Student: Which surface of the target does this nanobody cover?

The target is a bacterial glutathione S-transferase: MTAPFILHIVPRSAWETAQSAGSYRGDTLDTEGFIHCSTVAQVLGPANIRFHGQQDLLLLRIDAGKVRSEIIYEDCYDSGDVFPHIYGLLNLDAVTEVIDFPPNQDGSFSLPSSLRG

The starting nanobody is: EVQLVESGGGLVQPGGSLRLSCAASGYKFSRLAMYWVRQAPGKGLEWVATISNNGGNAYYVDSVKGRFTISRDNAKKSLYLQMNSLRAEDTAVYYCARPKYYLGSTSPTNEESLYRGQGTLVTVSS

Predicted complex (target, then binder):
């Protein structure tokens, strides 16, 4: 059985900063109060909308059971779908895998092979 | 439907002040960060200011720090920009904006990632 996990898209430089700091803040904690995450089924939506064509991105695979901050599924953007949100800093020991997430040649994204199965 | 209606623009002399307002409807206003962005004639969209969803944090482009103040009233679903010590380079159409989806930056400039209103013109001229 695989533990439940969620995903977060992050630039490589922001992840490197988090490793030096000992925790990950994300870029919306101060403006919205939480870190945006996605399920595997959801992640390509935000990827293709927000991150189109961006290089040097990573996917963080996050063990939801190890996250110290509260995780709440909610629809803040009236999208019709609920997304997992981490209400606080992300402890780094909850990150079980860091996966390269480059765009396709047309700027869109596809799921990495390690997540397809 | 999402509606953002800006008002309060006009013609003002250098050193003058204006207060812009934005009436928001059709979405969960208190759940989202809000932005002011502007577009000078012949230029791209420039981020001006961001305010957090609860109003507790505000961020500004360097050129307006100390002169502009962003604020919000979540009960009235309203966003404001107080502009003091206006300069000629502040001449632009100012837009109230919200993200279409979460943005990983306090300074969004991609038009396709924002809902914005029709704007209000601010002209700073002698």
């Amino acid at each position: 059985m695989t533990a439940p996990f969620i995903l977060h898209i992050v630039p490589r430089s922001a992840w490197e900063t988090a490793q030096s700091a000992g925790s990950y803040r994300g870029d919306t904690l101060d403006t919205e109060g939480f870190i945006h995450c996605s399920t595997v089924a959801q992640v390509l939506g935000p990827a293709n909308i927000r991150f189109h064509g961006q290089q040097d991105l990573l996917l963080l695979r996050i063990d939801a059971g190890k996250v110290r901050s509260e995780i709440i599924y909610e629809d803040c953007y009236d999208s019709g779908d609920v997304f997992p949100h981490i209400y606080g800093l992300l402890n780094l020991d909850a990150v079980t895998e860091v996966i390269d997430f480059p765009p396709n040649q047309d700027g869109s994204f596809s799921l990495p092979s390690s997540l397809r199965g | 439907e999402v509606q953002l209606v800006e008002s309060g623009g006009g013609l003002v002399q250098p050193g003058g002040s204006l207060r812009l307002s934005c009436a928001a409807s059709g979405y969960k206003f208190s759940r989202l960060a809000m932005y002011w962005v502007r577009q000078a004639p012949g230029k791209g969209l420039e981020w001006v200011a961001t305010i957090s969803n609860n109003g507790g944090n505000a961020y500004y482009v360097d050129s307006v720090k100390g002169r502009f103040t962003i604020s919000r009233d979540n009960a009235k679903k309203s966003l404001y920009l107080q502009m003091n010590s206006l300069r000629a380079e502040d001449t632009a159409v100012y837009y109230c904006a919200r993200p279409k989806y979460y943005l990983g930056s306090t300074s969004p400039t991609n038009e396709e990632s924002l809902y914005r209103g029709q704007g209000t013109l601010v002209t700073v001229s002698s």

Tutor: It covers a patch of loops, including D30 to E32 and C76 to D78, beside a helix carrying I49 and R50. The binder's CDR1 and CDR2 mainly meet the loops, while CDR3 also reaches the helix. Numbering is sequential along each chain, with no antibody scheme. All structures and binding effects here are computed, not measured.

Student: Which direction does binding move with A33->Y in CDR1?

Tutor: Sharply downward, by prediction. The binder's A33 only grazes target T31 and E32, and with tyrosine there is no reliably placed complex. The ring probably needs more room than this spot offers.

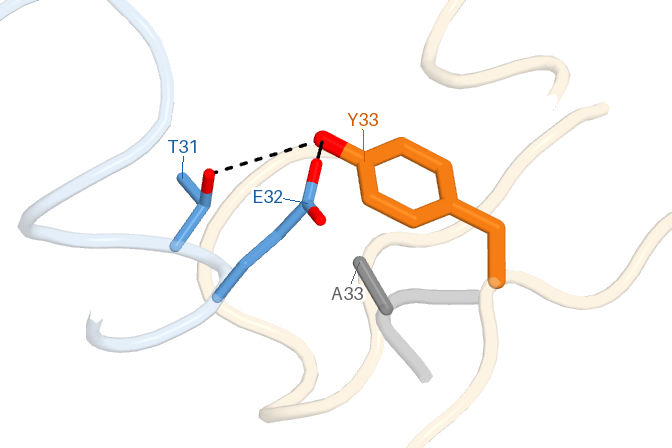
A33->Y beside target T31 and E32, with the old side chain gray, the new one orange and target residues blue. Each close-up shows one of several predicted models, with close polar atoms joined by dashes; a bond that most other predictions lack is treated as absent in the text.

Student: Does the G104->W variant, in CDR3, bind more tightly than the starting design?

Tutor: No, it is predicted to bind far less tightly. The glycine's backbone hydrogen-bonds to target R50, whereas the tryptophan variant has no dependable pose. Either its bulk or the loss of glycine's backbone freedom could be responsible.

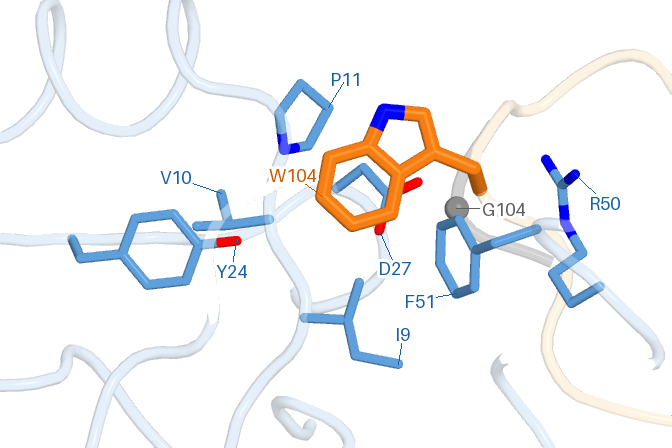
G104->W with nearby target residues, including I9, D27, R50 and F51.

Student: What consequence does G104->N have?

Tutor: Predicted binding becomes weaker. Again, a pose with a backbone bond to target R50 gives way to an uncertain one. Asparagine is much smaller than tryptophan, so even a modest side chain seems troublesome here.

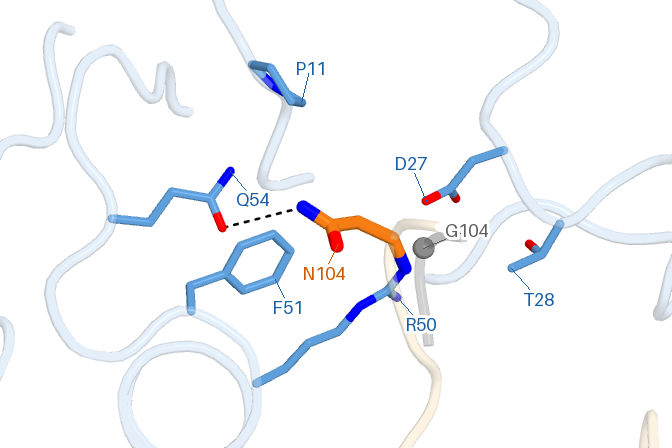
G104->N with target residues including D27, T28, R50 and F51.

Student: Is binding better after S107->P in CDR3, or not?

Tutor: Better, yes, as modelled. Neither serine nor proline keeps a contact with the target, but the binder's neighboring P108 now rests against target R50. Proline restricts the backbone and may steady the loop in a useful shape. This variant becomes the reference, the best design so far, on which further mutations are made.

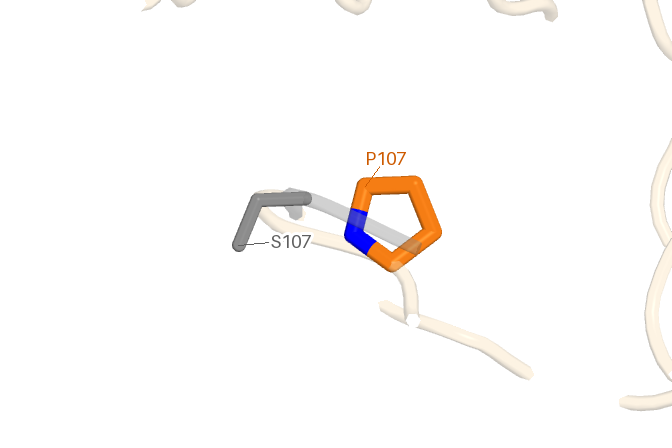
S107->P, with the old binder laid onto the new pose and no target residue close enough to draw.

Student: Which way does binding move with K28->S in CDR1?

Tutor: Nowhere much; the prediction stays about flat. The lysine forms a salt bridge with target D78 in the starting design, but has no lasting contact in the reference, and neither does serine. There seems little to lose, and K28 stays.

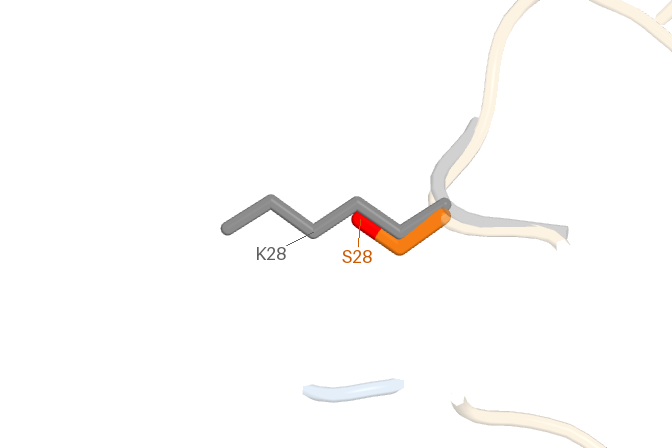
K28->S, with no target residue near enough to show.

Student: Does the N54->D variant, in CDR2, bind more tightly than the reference?

Tutor: Yes, more tightly, according to the prediction. The mutation adds a negative charge with little change in size, yet neither residue steadily touches the target. Elsewhere, binder Y101 gains contact with target F83, but the contacts don't clearly explain the improvement. D54 joins P107 in the reference.

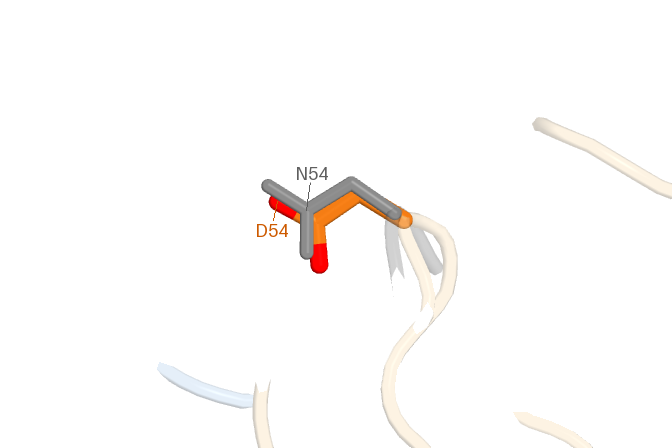
N54->D, with no target residue within drawing range.

Student: What does G104->N do to binding on this new reference?

Tutor: Computed binding becomes much weaker. Glycine here lightly brushes target D27, T28, T31 and R50, while asparagine leaves the complex without a trustworthy arrangement. The same mutation loses on both backgrounds, which suggests a problem local to this position.

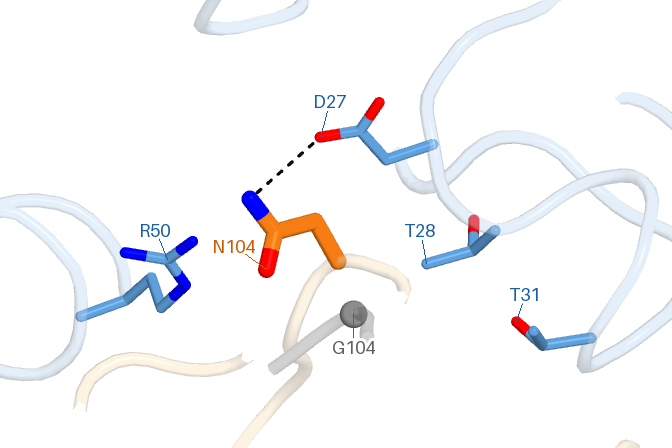
G104->N among target D27, T28, T31 and R50.

Student: Is binding better after L103->Y, next door in CDR3?

Tutor: No, it is predicted to be worse. Leucine lies against target R50 and hydrogen-bonds to it through the backbone. Tyrosine keeps the packing, but the backbone bond shifts to binder Y102. The binder's P99 also loses target Y77, and its Y101 loses target F83. The larger ring may push the loop out of position.

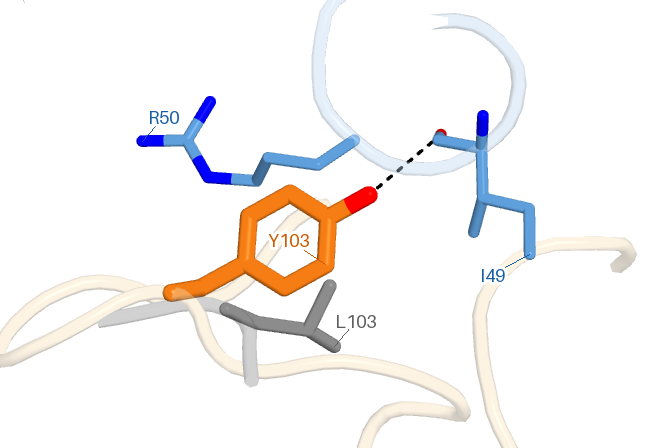
L103->Y beside target I49 and R50.

Student: Which direction does binding move with Y101->V, also in CDR3?

Tutor: Upward, in the prediction. Tyrosine touches target I49 and F83, whereas valine sits against P46 and I49, both on the target's helix. Binder Y102 also gains a backbone hydrogen bond to target R50. A compact hydrophobic side chain plausibly fits this helix better and lets the loop settle. V101 is carried forward.

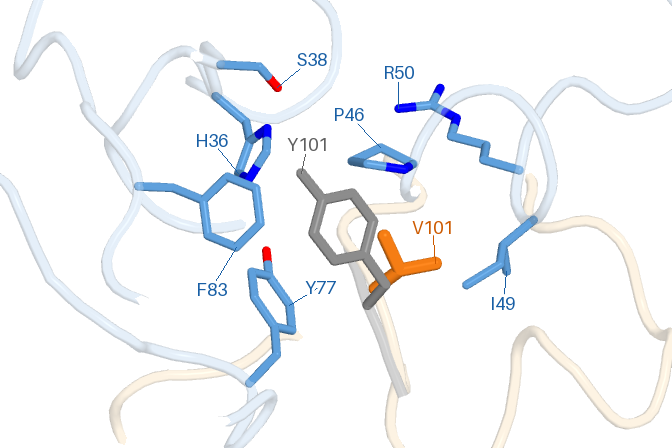
Y101->V with target residues including P46, I49, R50 and F83.

Student: Does the G104->Y variant bind more tightly than that reference?

Tutor: No, its modelled binding is far weaker. Glycine's light contacts give way to tyrosine packing against target H8 and F51, and binder R98 gains packing with target Y77. However, binder Y102 loses its packing against target T28 and R50, along with its backbone bond to R50. The ring appears to find room at its neighbor's expense.

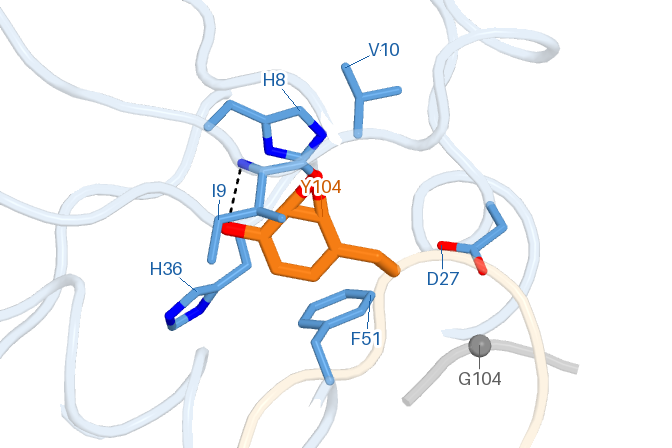
G104->Y, with the old binder laid onto the new pose, near target residues including H8, D27, H36 and F51.

Student: What consequence does A33->E have?

Tutor: Binding is expected to become much weaker. In the reference, alanine nestles against target E32 and makes a backbone hydrogen bond to it. Glutamate still touches E32, but loses that bond and brings like charges together. Binder Y102's backbone bond to target R50 goes too. Repulsion is a likely factor, and since tyrosine also fares badly here, size probably matters as well.

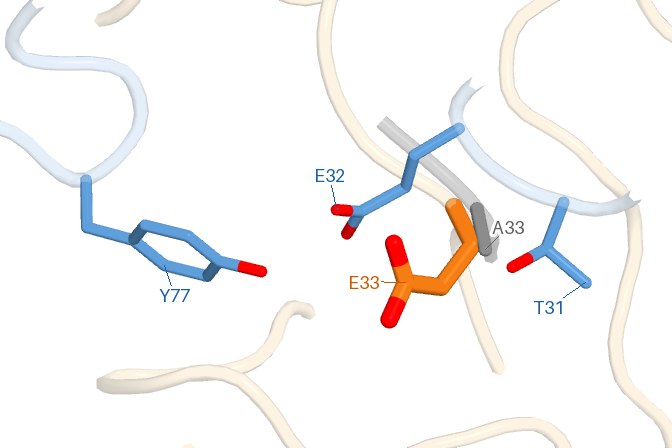
A33->E with target T31, E32 and Y77.

Student: Is binding better after S113->Y, late in CDR3, or not?

Tutor: Not better; the prediction is far worse. Serine just skims target I49, while tyrosine packs against it. Binder S105 gains a backbone hydrogen bond to target D27, but binder Y102 loses its own to target R50. The ring may shift the loop, though these contacts don't fully explain so large a drop.

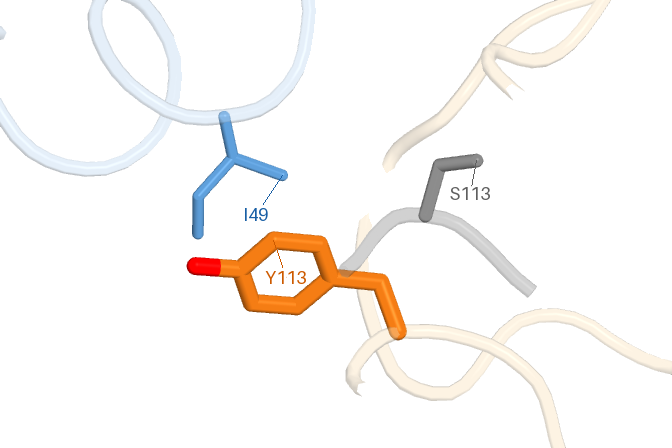
S113->Y beside target I49.

Student: Where does binding go with N53->Y in CDR2?

Tutor: It stays roughly level, as computed. Both residues hydrogen-bond to target T31, backbone to backbone, and lean on target E32. Tyrosine adds contact with target G33 but gives up the bond to E32's backbone. Also lost are binder A33's packing against E32 and the bonds from binder N57 and Y102 to target D30 and R50, respectively. The new packing may offset those losses. The reference keeps N53.

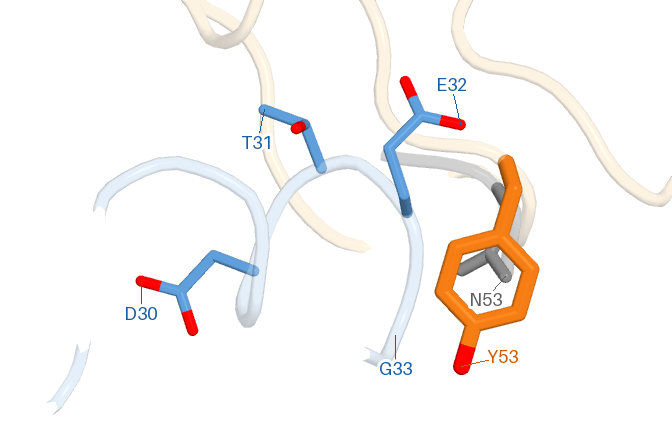
N53->Y along target D30, T31, E32 and G33.

Student: Does the P99->M variant, in CDR3, bind more tightly than the reference?

Tutor: No, far less tightly, by prediction. Proline rests against the ring of target Y77, and with methionine no convincing pose emerges. Methionine is hydrophobic too, but long and flexible, so proline's compact shape or backbone restraint is probably what counts.

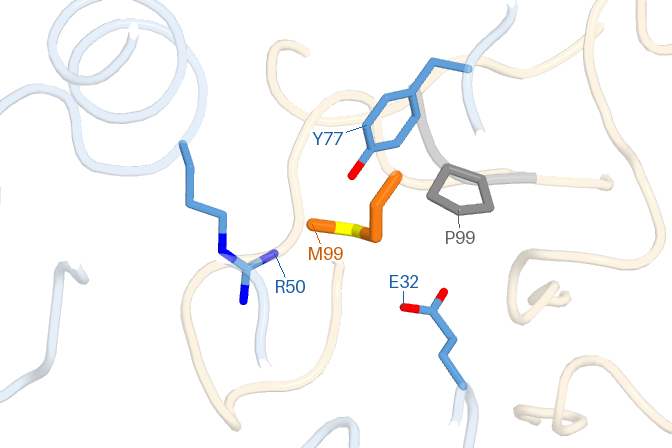
P99->M with target E32, R50 and Y77.

Student: What consequence does G104->L have?

Tutor: Predicted binding becomes much weaker. Leucine presses against target D27 and R50, which glycine only brushes. Meanwhile, binder Y102 and L103 both lose their backbone bonds to R50, and binder Y59 loses its packing against target T31. Aromatic, polar and aliphatic replacements all lose here, suggesting that the loop needs glycine's small size or flexibility.

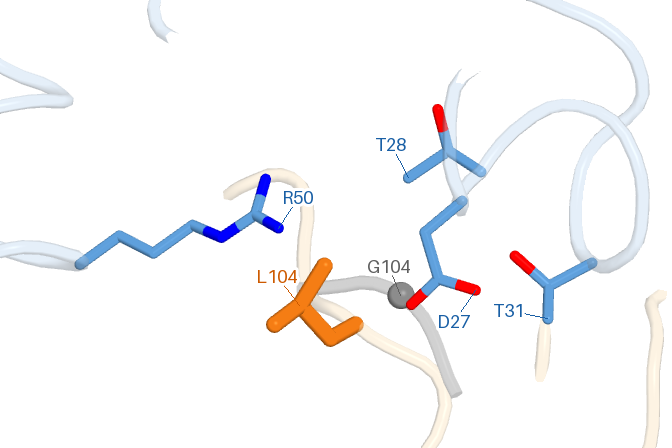
G104->L among target D27, T28, T31 and R50.

Student: Which design is best overall?

Tutor: The one carrying S107->P + N54->D + Y101->V. It is predicted to bind far better than the start, and its interface is modelled with confidence.

Its sequence is: EVQLVESGGGLVQPGGSLRLSCAASGYKFSRLAMYWVRQAPGKGLEWVATISNDGGNAYYVDSVKGRFTISRDNAKKSLYLQMNSLRAEDTAVYYCARPKVYLGSTPPTNEESLYRGQGTLVTVSS

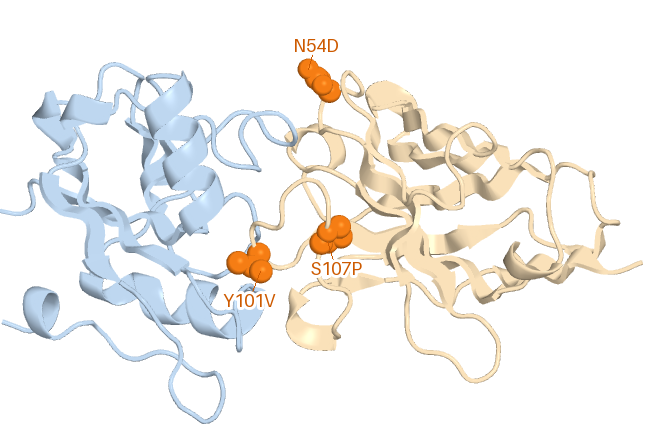
The whole final complex, with the target pale blue, the binder pale orange and the side chains that differ from the start as orange spheres.

Student: So what does this target want from a binder?

Tutor: The predictions favor a CDR3 fitted closely to the target's helix. That means a compact hydrophobic residue at binder 101 against target P46 and I49, and leucine at 103 against target R50, with the backbones of 102 and 103 hydrogen-bonding to R50. The binder's aromatic Y102 lies among target T28, H36, P46, R50, F51 and Y77. Proline is favored at binder 99, against target Y77, and glycine at 104. Away from direct contact, proline at 107 and aspartate at 54 are preferred.

Around that core, binder R31 and R98 form salt bridges with target E74 and D78, and binder L32 covers target C76 and Y77. The binder's small A33, with S52, N53, N57 and Y59, holds the target's D30 to E32 loop. Position 53 also accepts tyrosine, while support for unmutated positions, Y102 included, comes from modelled contacts alone.

The predictions argue against replacing binder G104 or P99, putting a bulky or acidic residue at 33, or placing tyrosine at 103 or 113. A larger side chain can gain contacts of its own while its neighbors lose theirs, so judge each mutation by the whole interface.